The target is a CDC27 family protein from an unclassified Lebetimonas, possibly a single domain of it.

Target sequence: MTLAKNYYKNGDYENALKWAKNANLQNKNKPESWIIVAKSLYKLNQKQKAIKILKIYYDYTKNKDILNIIERMKNGETF

Starting nanobody, numbered sequentially along the chain: QVQLVQSGGGLVQAGGSLRLSCAASVRNSNIDLFGWYRQAPGKQRELVADILLAAITKYADSGKGRFTISRDNAKNTVYLQMNRLKPEDTAVYYCHAETFVPSPNEAWGQGTQVTVSS

A model of the two together, with the target as the first chain:
Amino acid sequence: MTLAKNYYKNGDYENALKWAKNANLQNKNKPESWIIVAKSLYKLNQKQKAIKILKIYYDYTKNKDILNIIERMKNGETF
Amino acid sequence: QVQLVQSGGGLVQAGGSLRLSCAASVRNSNIDLFGWYRQAPGKQRELVADILLAAITKYADSGKGRFTISRDNAKNTVYLQMNRLKPEDTAVYYCHAETFVPSPNEAWGQGTQVTVSS
């Protein structure tokens, strides 16, 4: 969680992804960790996979903030 | 790298139930995303259900409330429980697996026929 955020801020998206996935296995209901997984994949040129994950998470939570992130990724915005 | 072997399926009367299984062979850590898809004659392959990591699930409207996806991480196996089956559920069902890190990879199962008679 905090470790994943620090890796993301430092541009180490592979480690950000690794530690965000680990945090999700421990606490699946934490949207922050799911957003880091998706953003890390996006930075690693896996845009379609990032969007796919966020769509699944949106369907699970109905969190409209996730929908906004999906639309921004579809539009090619930088994160 | 990942091989998927499907089991289950077959012929069932409307209203009946079936459970499909799909076991991933040798793998690195875990499959990040399992999915079930289906393809009826003359139709495009469509999503039935996804399960992300341990328990985040998504269902297509066609099976929502009747179908349940689950996984057993110790066996690296994904399941689809299908209840209250209808003739329109007749299709070849495919399991799908994806990994995200370090290189994305995906695999498809061989397919299993599900036939629901009226």

All structures and binding effects described here are computed, and none has been measured.

Step 1 changes the binder's Pro104 to Ala in CDR3, and predicted binding is about the same. The proline rests against the target's Gln46, whereas alanine only grazes Gln46 and Lys49. This contact seems to contribute little, and the starting design remains the current lead.

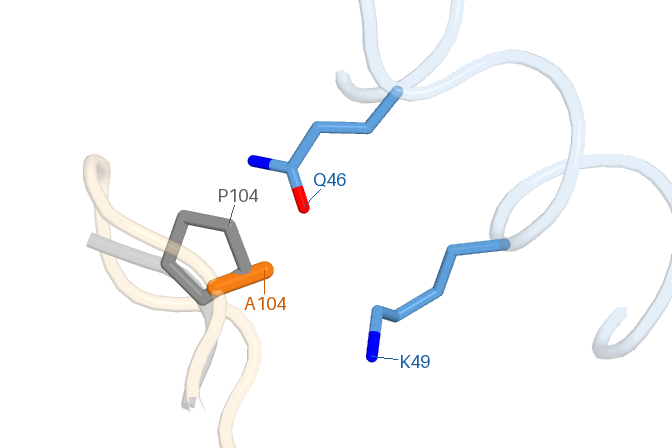
Pro104 to Ala beside the target's Gln46 and Lys49, with the old side chain in gray, the new one in orange and target residues in blue. The close-ups each come from a single predicted structure, whose polar contacts are dashed; a bond that most other predictions lack is treated as absent in the text.

Step 2 combines Leu53 to Gln and Ala55 to Ile in CDR2 with Pro102 to Gly in CDR3. The design is predicted to bind much more tightly and becomes the current lead. Leu53 lies against the target's Leu25 and Trp34. Glutamine keeps the Trp34 contact, meets Lys21, and hydrogen bonds to Asn24 and the Lys21 backbone. Ala55 reaches only the target's Lys28, while the larger isoleucine also covers Asn24, Leu25 and Trp34.

Position 102 has no lasting contact as either residue, but the binder's Phe100 gains the target's Leu17, Lys21 and Val37, and Pro104 leaves Gln46. New hydrogen bonds and fuller nonpolar packing plausibly explain the gain, though it cannot be assigned to any one mutation.

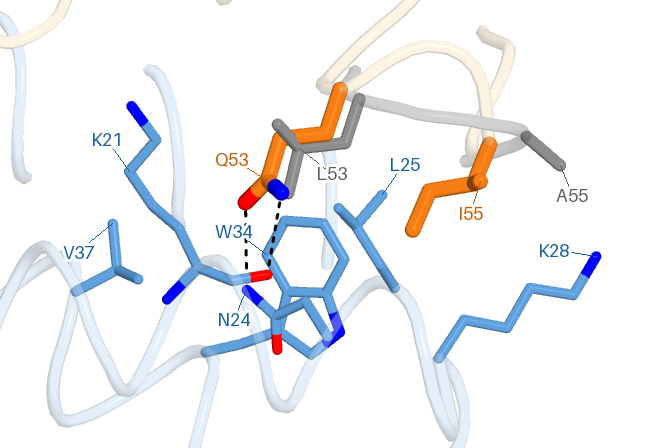
Leu53 to Gln and Ala55 to Ile among the target's Lys21, Asn24, Leu25, Lys28, Trp34 and Val37.

In step 3, Leu33 to Phe in CDR1 gives much weaker predicted binding and is dropped. Both side chains contact the target's Lys52 and Ile56. With phenylalanine, however, the binder's Asp50 and Lys58 lose the target's Ile56, and Lys58 also loses Asp59. The ring may be too bulky here, holding its neighbors away from the target helix.

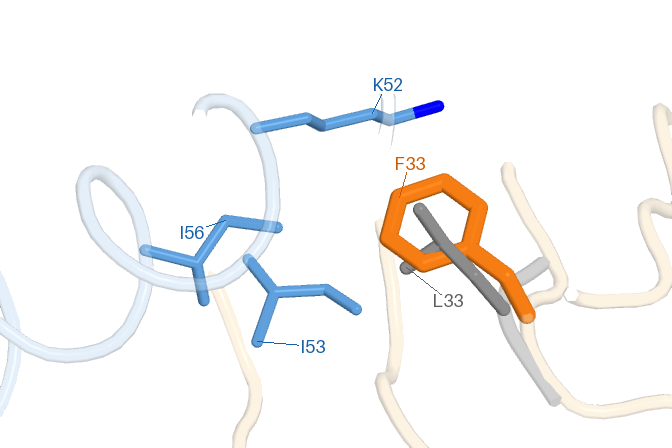
Leu33 to Phe next to the target's Lys52, Ile53 and Ile56.

Step 4 takes Lys58 to Tyr in CDR2, and the result, predicted to bind more tightly, becomes the current lead. Tyrosine touches the same target residues as lysine, Ile56 and Asp59. Since the partners are unchanged, any explanation is tentative, but a broad, rigid ring may cover them better than a flexible chain does.

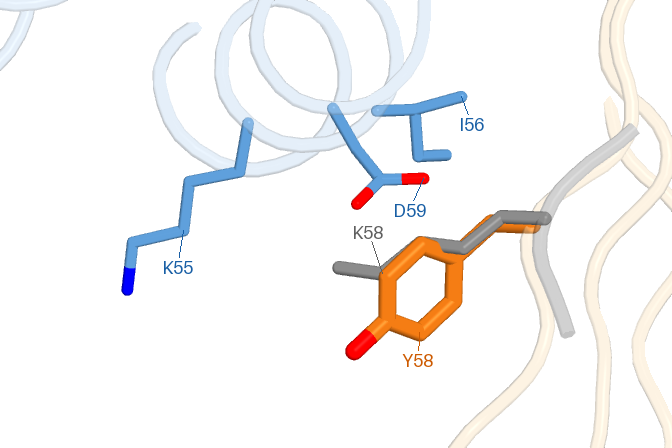
Lys58 to Tyr with the target's Lys55, Ile56 and Asp59.

Step 5 pairs Asp32 to Ala in CDR1 with Val101 to Asp in CDR3. Predicted binding is far weaker, and neither mutation is kept. In the current lead, Asp32 forms a salt bridge with the target's Lys21, and Val101 brushes Glu14 and Leu17. The variant cannot be placed reliably on the target, so its contacts are unknown. Removing the salt bridge and putting an acid near Glu14 could each be costly.

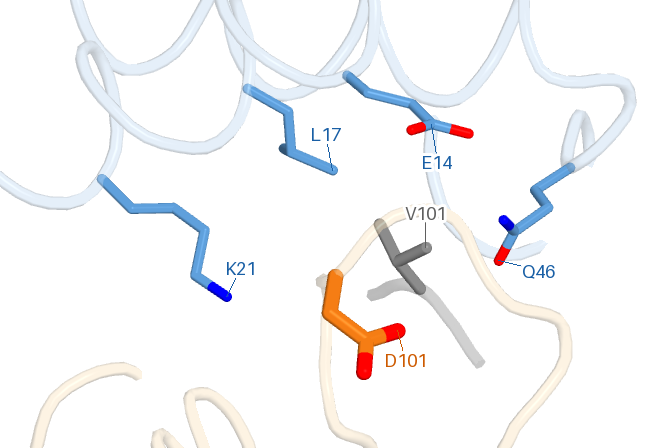
Val101 to Asp, shown with the target's Glu14, Leu17, Lys21 and Gln46.

With Leu52 to Ile in CDR2, plus Phe100 to Val and Asn105 to Thr in CDR3, step 6 is predicted to bind much more weakly. It is discarded, and its position on the target is too uncertain to interpret. In the current lead, the binder's Leu52 sits against the target's Trp34, Ile53 and Ile56. Phe100 spans Leu17, Lys21, Val37, Leu41 and Ile53, and both its backbone and Asn105 hydrogen bond to the target's Gln46. Valine probably cannot fill the space of the phenyl ring, although the other two mutations may share responsibility.

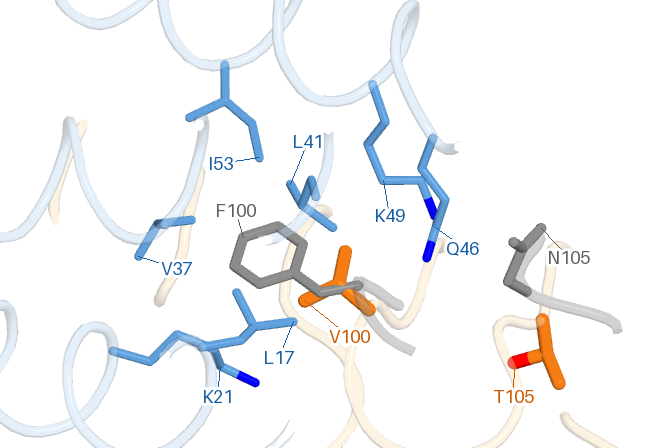
Phe100 to Val and Asn105 to Thr, with the target's Leu17, Lys21, Val37, Leu41, Gln46, Lys49 and Ile53.

Step 7 makes Val101 to Thr, which leaves predicted binding essentially unchanged and is not adopted. Valine skims the target's Glu14 and Leu17, and the similarly shaped threonine skims Leu17 and Leu44. Such marginal contact may leave little to distinguish a methyl group from a hydroxyl.

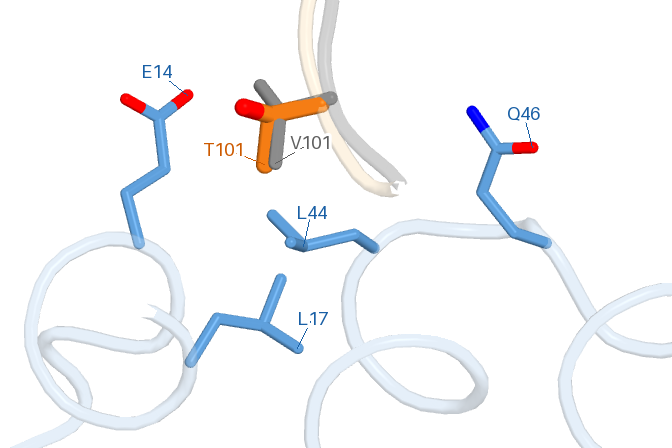
Val101 to Thr near the target's Glu14, Leu17, Leu44 and Gln46.

Step 8, Ser103 to Gln in CDR3, makes no appreciable difference to predicted binding. Neither residue engages the target consistently, so the longer side chain appears to find no partner. The current lead keeps its serine.

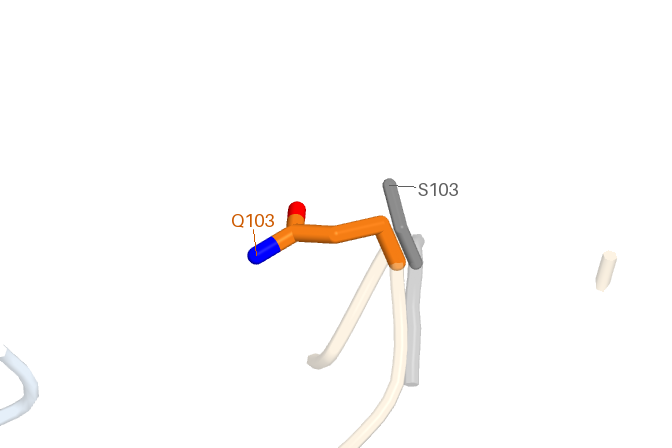
Ser103 to Gln, with no target residue close enough to draw.

Step 9 joins Val101 to Thr with Asn105 to Asp. This pair is predicted to bind more tightly, and both mutations enter the current lead. Thr101 now hydrogen bonds through the backbone to the target's Gln46. Position 105 gives up its own bond to Gln46 and, as aspartate, lightly touches Lys49. The binder's Phe100 trades Leu17 and Val37 for Lys49 and a backbone hydrogen bond with Lys21, while Asp32 settles against Lys21.

Threonine alone was neutral in step 7, so the gain appears to need Asp105, by itself or together with Thr101. A negative charge near the target's Lys49 may help seat the loop.

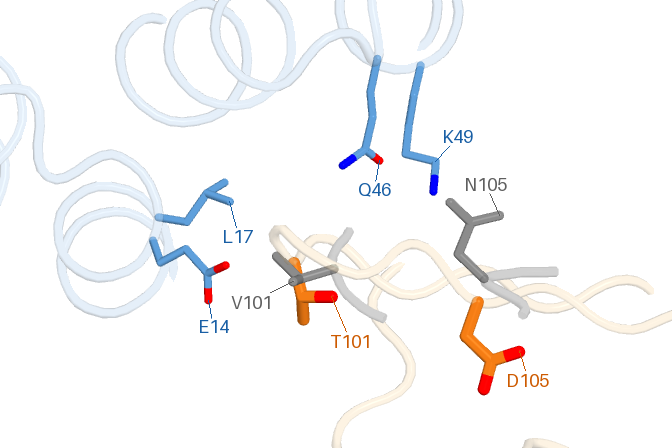
Val101 to Thr and Asn105 to Asp with the target's Glu14, Leu17, Gln46 and Lys49.

Step 10 introduces Asp50 to Glu in CDR2, with Phe100 to Tyr and Pro104 to Phe in CDR3. The variant is predicted to bind far more weakly and is set aside. Glu50 exchanges contact with the target's Ile56 for a salt bridge to Lys52, while the binder's framework Tyr37 loses its hydrogen bond to that lysine. Tyr100 adds the target's Leu17 and Val37, and its backbone bond moves from Lys21 to Lys49. Phe104 loses the proline's contact with Gln46.

The binder's Tyr58 also loses the target's Ile56, and Asp32 no longer lies closely against Lys21. These scattered losses may outweigh the new salt bridge, and the Tyr100 hydroxyl may suit its largely nonpolar surroundings poorly, but the effects are not separated.

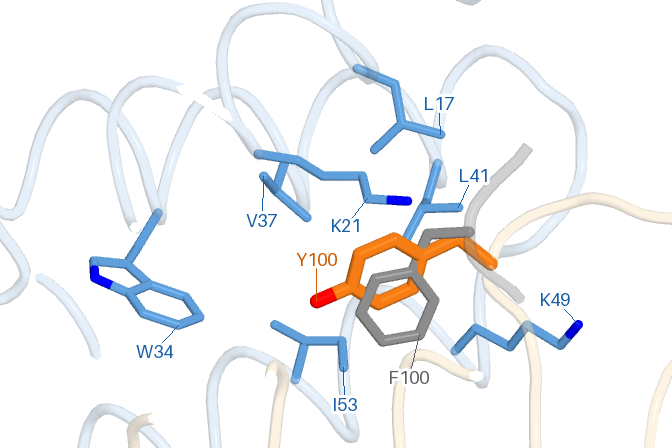
Phe100 to Tyr among the target's Leu17, Lys21, Trp34, Val37, Leu41, Lys49 and Ile53.

Step 11 applies Ser103 to Gln to the current lead, and the two are predicted to bind about equally well. Serine now has a faint contact with the target's Glu14, which glutamine lacks. Losing it has no evident cost, and the mutation is not carried forward.

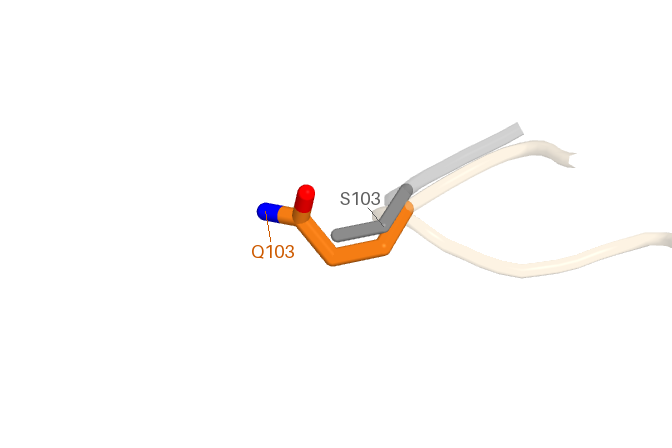
Ser103 to Gln, without any target residue within drawing range.

In step 12, Ala54 to Gly in CDR2 yields a design that is predicted to bind more tightly and takes over as the current lead. Neither residue makes a persistent target contact. Next door, however, the binder's Ile55 gains a backbone hydrogen bond with the target's Lys28, and the binder's Ile56 comes to rest against the same lysine. Glycine allows backbone angles that alanine disfavors, which probably lets the turn fit this target loop more closely.

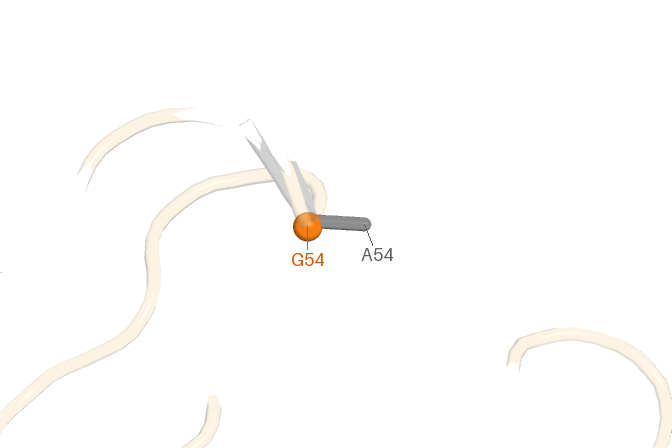
Ala54 to Gly, with no target residue near enough to be shown.

Step 13 changes Ile55 to Lys in CDR2, and Thr99 to Val and Gly102 to Val in CDR3. Weaker binding is predicted, so the current lead stands. Lys55 abandons the isoleucine's contacts with the target's Leu25, Lys28 and Trp34, including the backbone bond, and only grazes Tyr60. Val99 loses a backbone bond with Lys49 and just reaches Lys21. Val102 makes firmer contact with the target's Glu14 and Leu44 than glycine does.

The binder's Gln53 also slips from Lys21 toward Leu25, and its Leu52 loses the target's Ile53. A positive charge on a nonpolar patch beside Lys28 is a plausible cause, though it is not tested alone.

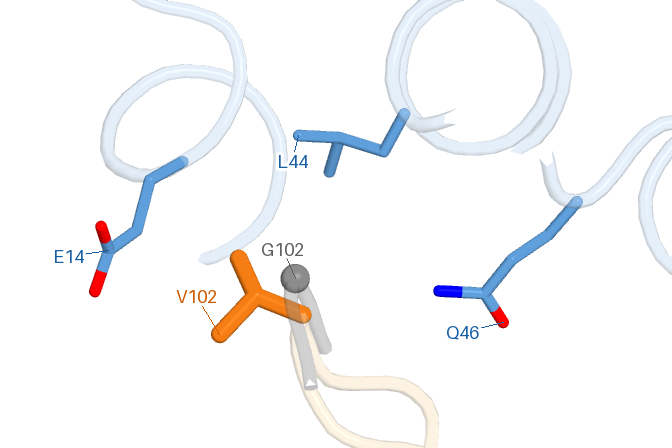
Gly102 to Val beside the target's Glu14, Leu44 and Gln46.

Step 14 reduces Tyr58 to Gly, which is predicted to bind more weakly and is not retained. Without a side chain, the position loses the target's Ile56 and Asp59. The binder's Tyr37 and Ile55 lose their hydrogen bonds to Lys52 and Lys28, and Asp32 loosens against Lys21, although Phe100 gains Leu17, Val37 and a backbone bond with Lys49. Together with step 4, this suggests that the tyrosine ring both covers the helix and steadies the wider interface.

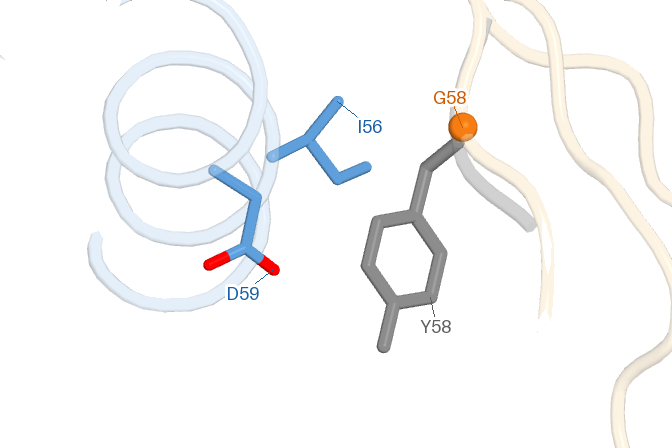
Tyr58 to Gly opposite the target's Ile56 and Asp59.

For step 15, Asp32 to Trp in CDR1 is combined with Pro104 to Gly in CDR3, and predicted binding falls sharply. Both are discarded. Tryptophan contacts the target's Lys21, Val37 and Ile53 but cannot replace the salt bridge, and Gly104 loses Gln46. The whole binder shifts, so that Glu98 and Thr99 bond with the target's Lys21 and Phe100 meets Asn22. Meanwhile, its Leu33 loses the target's Lys52, and its Leu52 loses the target's Ile53 and Ile56. Because alanine was tolerated at 104, the bulky tryptophan is the likelier cause, though glycine may also loosen the loop.

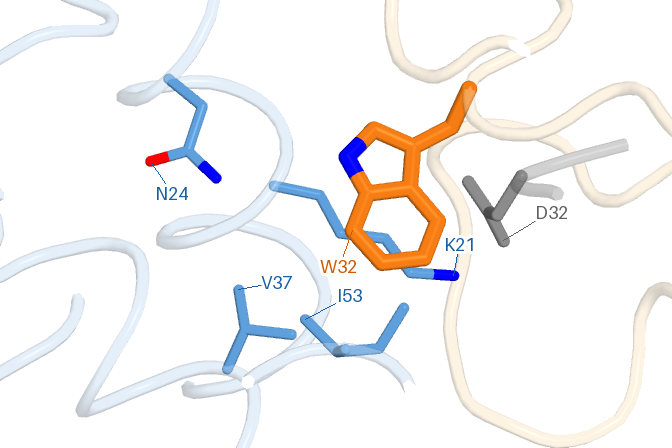
Asp32 to Trp with the target's Lys21, Asn24, Val37 and Ile53.

Step 16 makes two CDR2 mutations, Asp50 to Leu and Gln53 to Tyr. The pair is predicted to bind much more weakly and is not kept. Leu50 contacts the target's Ile56 as aspartate does. Tyr53 lies against Lys21, Asn24 and Trp34 but lacks the glutamine's hydrogen bonds. In addition, the binder's Ile55 loses Leu25, Tyr37 loses its bond to Lys52, and Asp32 fits less closely against Lys21. The lost polar bonds may explain the decline, with either mutation potentially contributing.

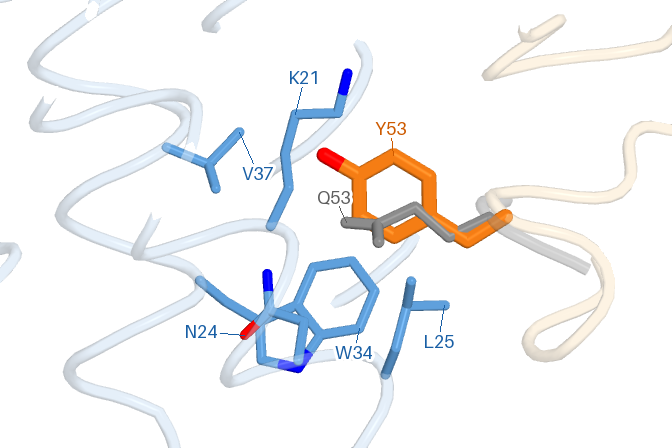
Gln53 to Tyr among the target's Lys21, Asn24, Leu25, Trp34 and Val37.

Step 17 brings together Gln53 to Phe in CDR2 with Thr99 to Leu and Asp105 to Asn in CDR3. Far weaker binding is predicted, and the current lead is unchanged. Phe53 touches the target's Lys21, Asn24, Trp34 and Val37, but its ring cannot make the amide's hydrogen bonds. Leu99 and Asn105 both lose touch with Lys49. The binder's Ile55 loses its backbone bond to Lys28, the binder's Ile56 leaves that lysine, and Phe100 moves from Lys21 toward Leu17. Gly102 gains a backbone bond with the target's Gln46. As in step 16, an aromatic ring seems a poor substitute for Gln53, though other mutations again accompany it.

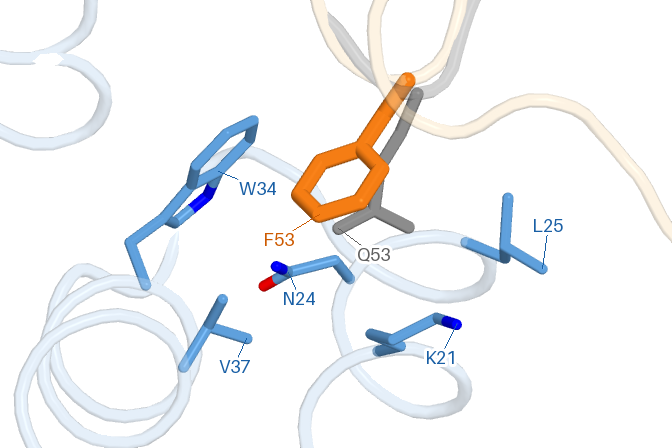
Gln53 to Phe, drawn with the target's Lys21, Asn24, Leu25, Trp34 and Val37.

The best design is the lead from step 12. It carries Leu53 to Gln, Ala54 to Gly, Ala55 to Ile, Lys58 to Tyr, Val101 to Thr, Pro102 to Gly and Asn105 to Asp. Its interface is modelled with confidence, and it is predicted to bind much more tightly than the starting nanobody.

Final sequence: QVQLVQSGGGLVQAGGSLRLSCAASVRNSNIDLFGWYRQAPGKQRELVADILQGIITYYADSGKGRFTISRDNAKNTVYLQMNRLKPEDTAVYYCHAETFTGSPDEAWGQGTQVTVSS

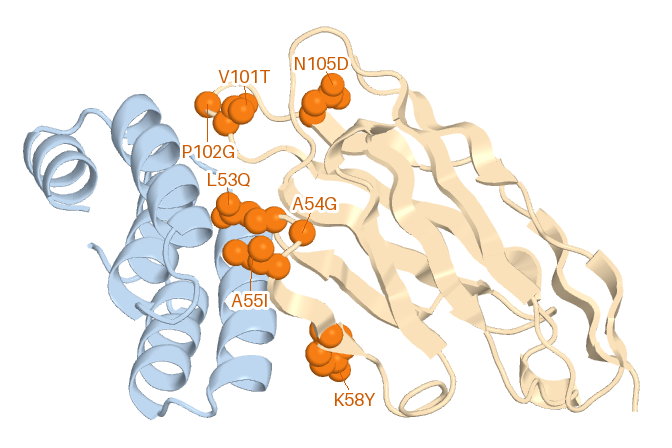
The whole final complex, with the target in pale blue, the binder in pale orange and side chains that differ from the start as orange spheres.

Against this target, the predictions favor close-fitting nonpolar side chains surrounded by polar partners for its lysines. The binder's Leu52, Ile55 and Ile56 gather around the target's Trp34, Phe100 covers the target's Leu41 and Ile53, and Tyr58 lies over the target's Ile56 and Asp59. A small acid at binder position 32 and an amide at 53 suit the target's Lys21 and Asn24, while the binder's Tyr37 and Glu98 pair with Lys52. Glycine at 54 appears to help CDR2 reach the target's Lys28, and Thr101 with Asp105 suits the region around Gln46 and Lys49. Binder positions 103 and 104 seem less demanding.

The predictions argue most directly against a phenyl ring at binder position 33 and against removing the side chain at 58. Evidence from combined mutations also discourages replacing Asp32, Asp50, Thr99 or Phe100, and placing an aromatic ring at 53, a lysine at 55 or an acid at 101. Extra bulk tends to be disfavored where it displaces hydrogen bonds, salt bridges or neighboring contacts.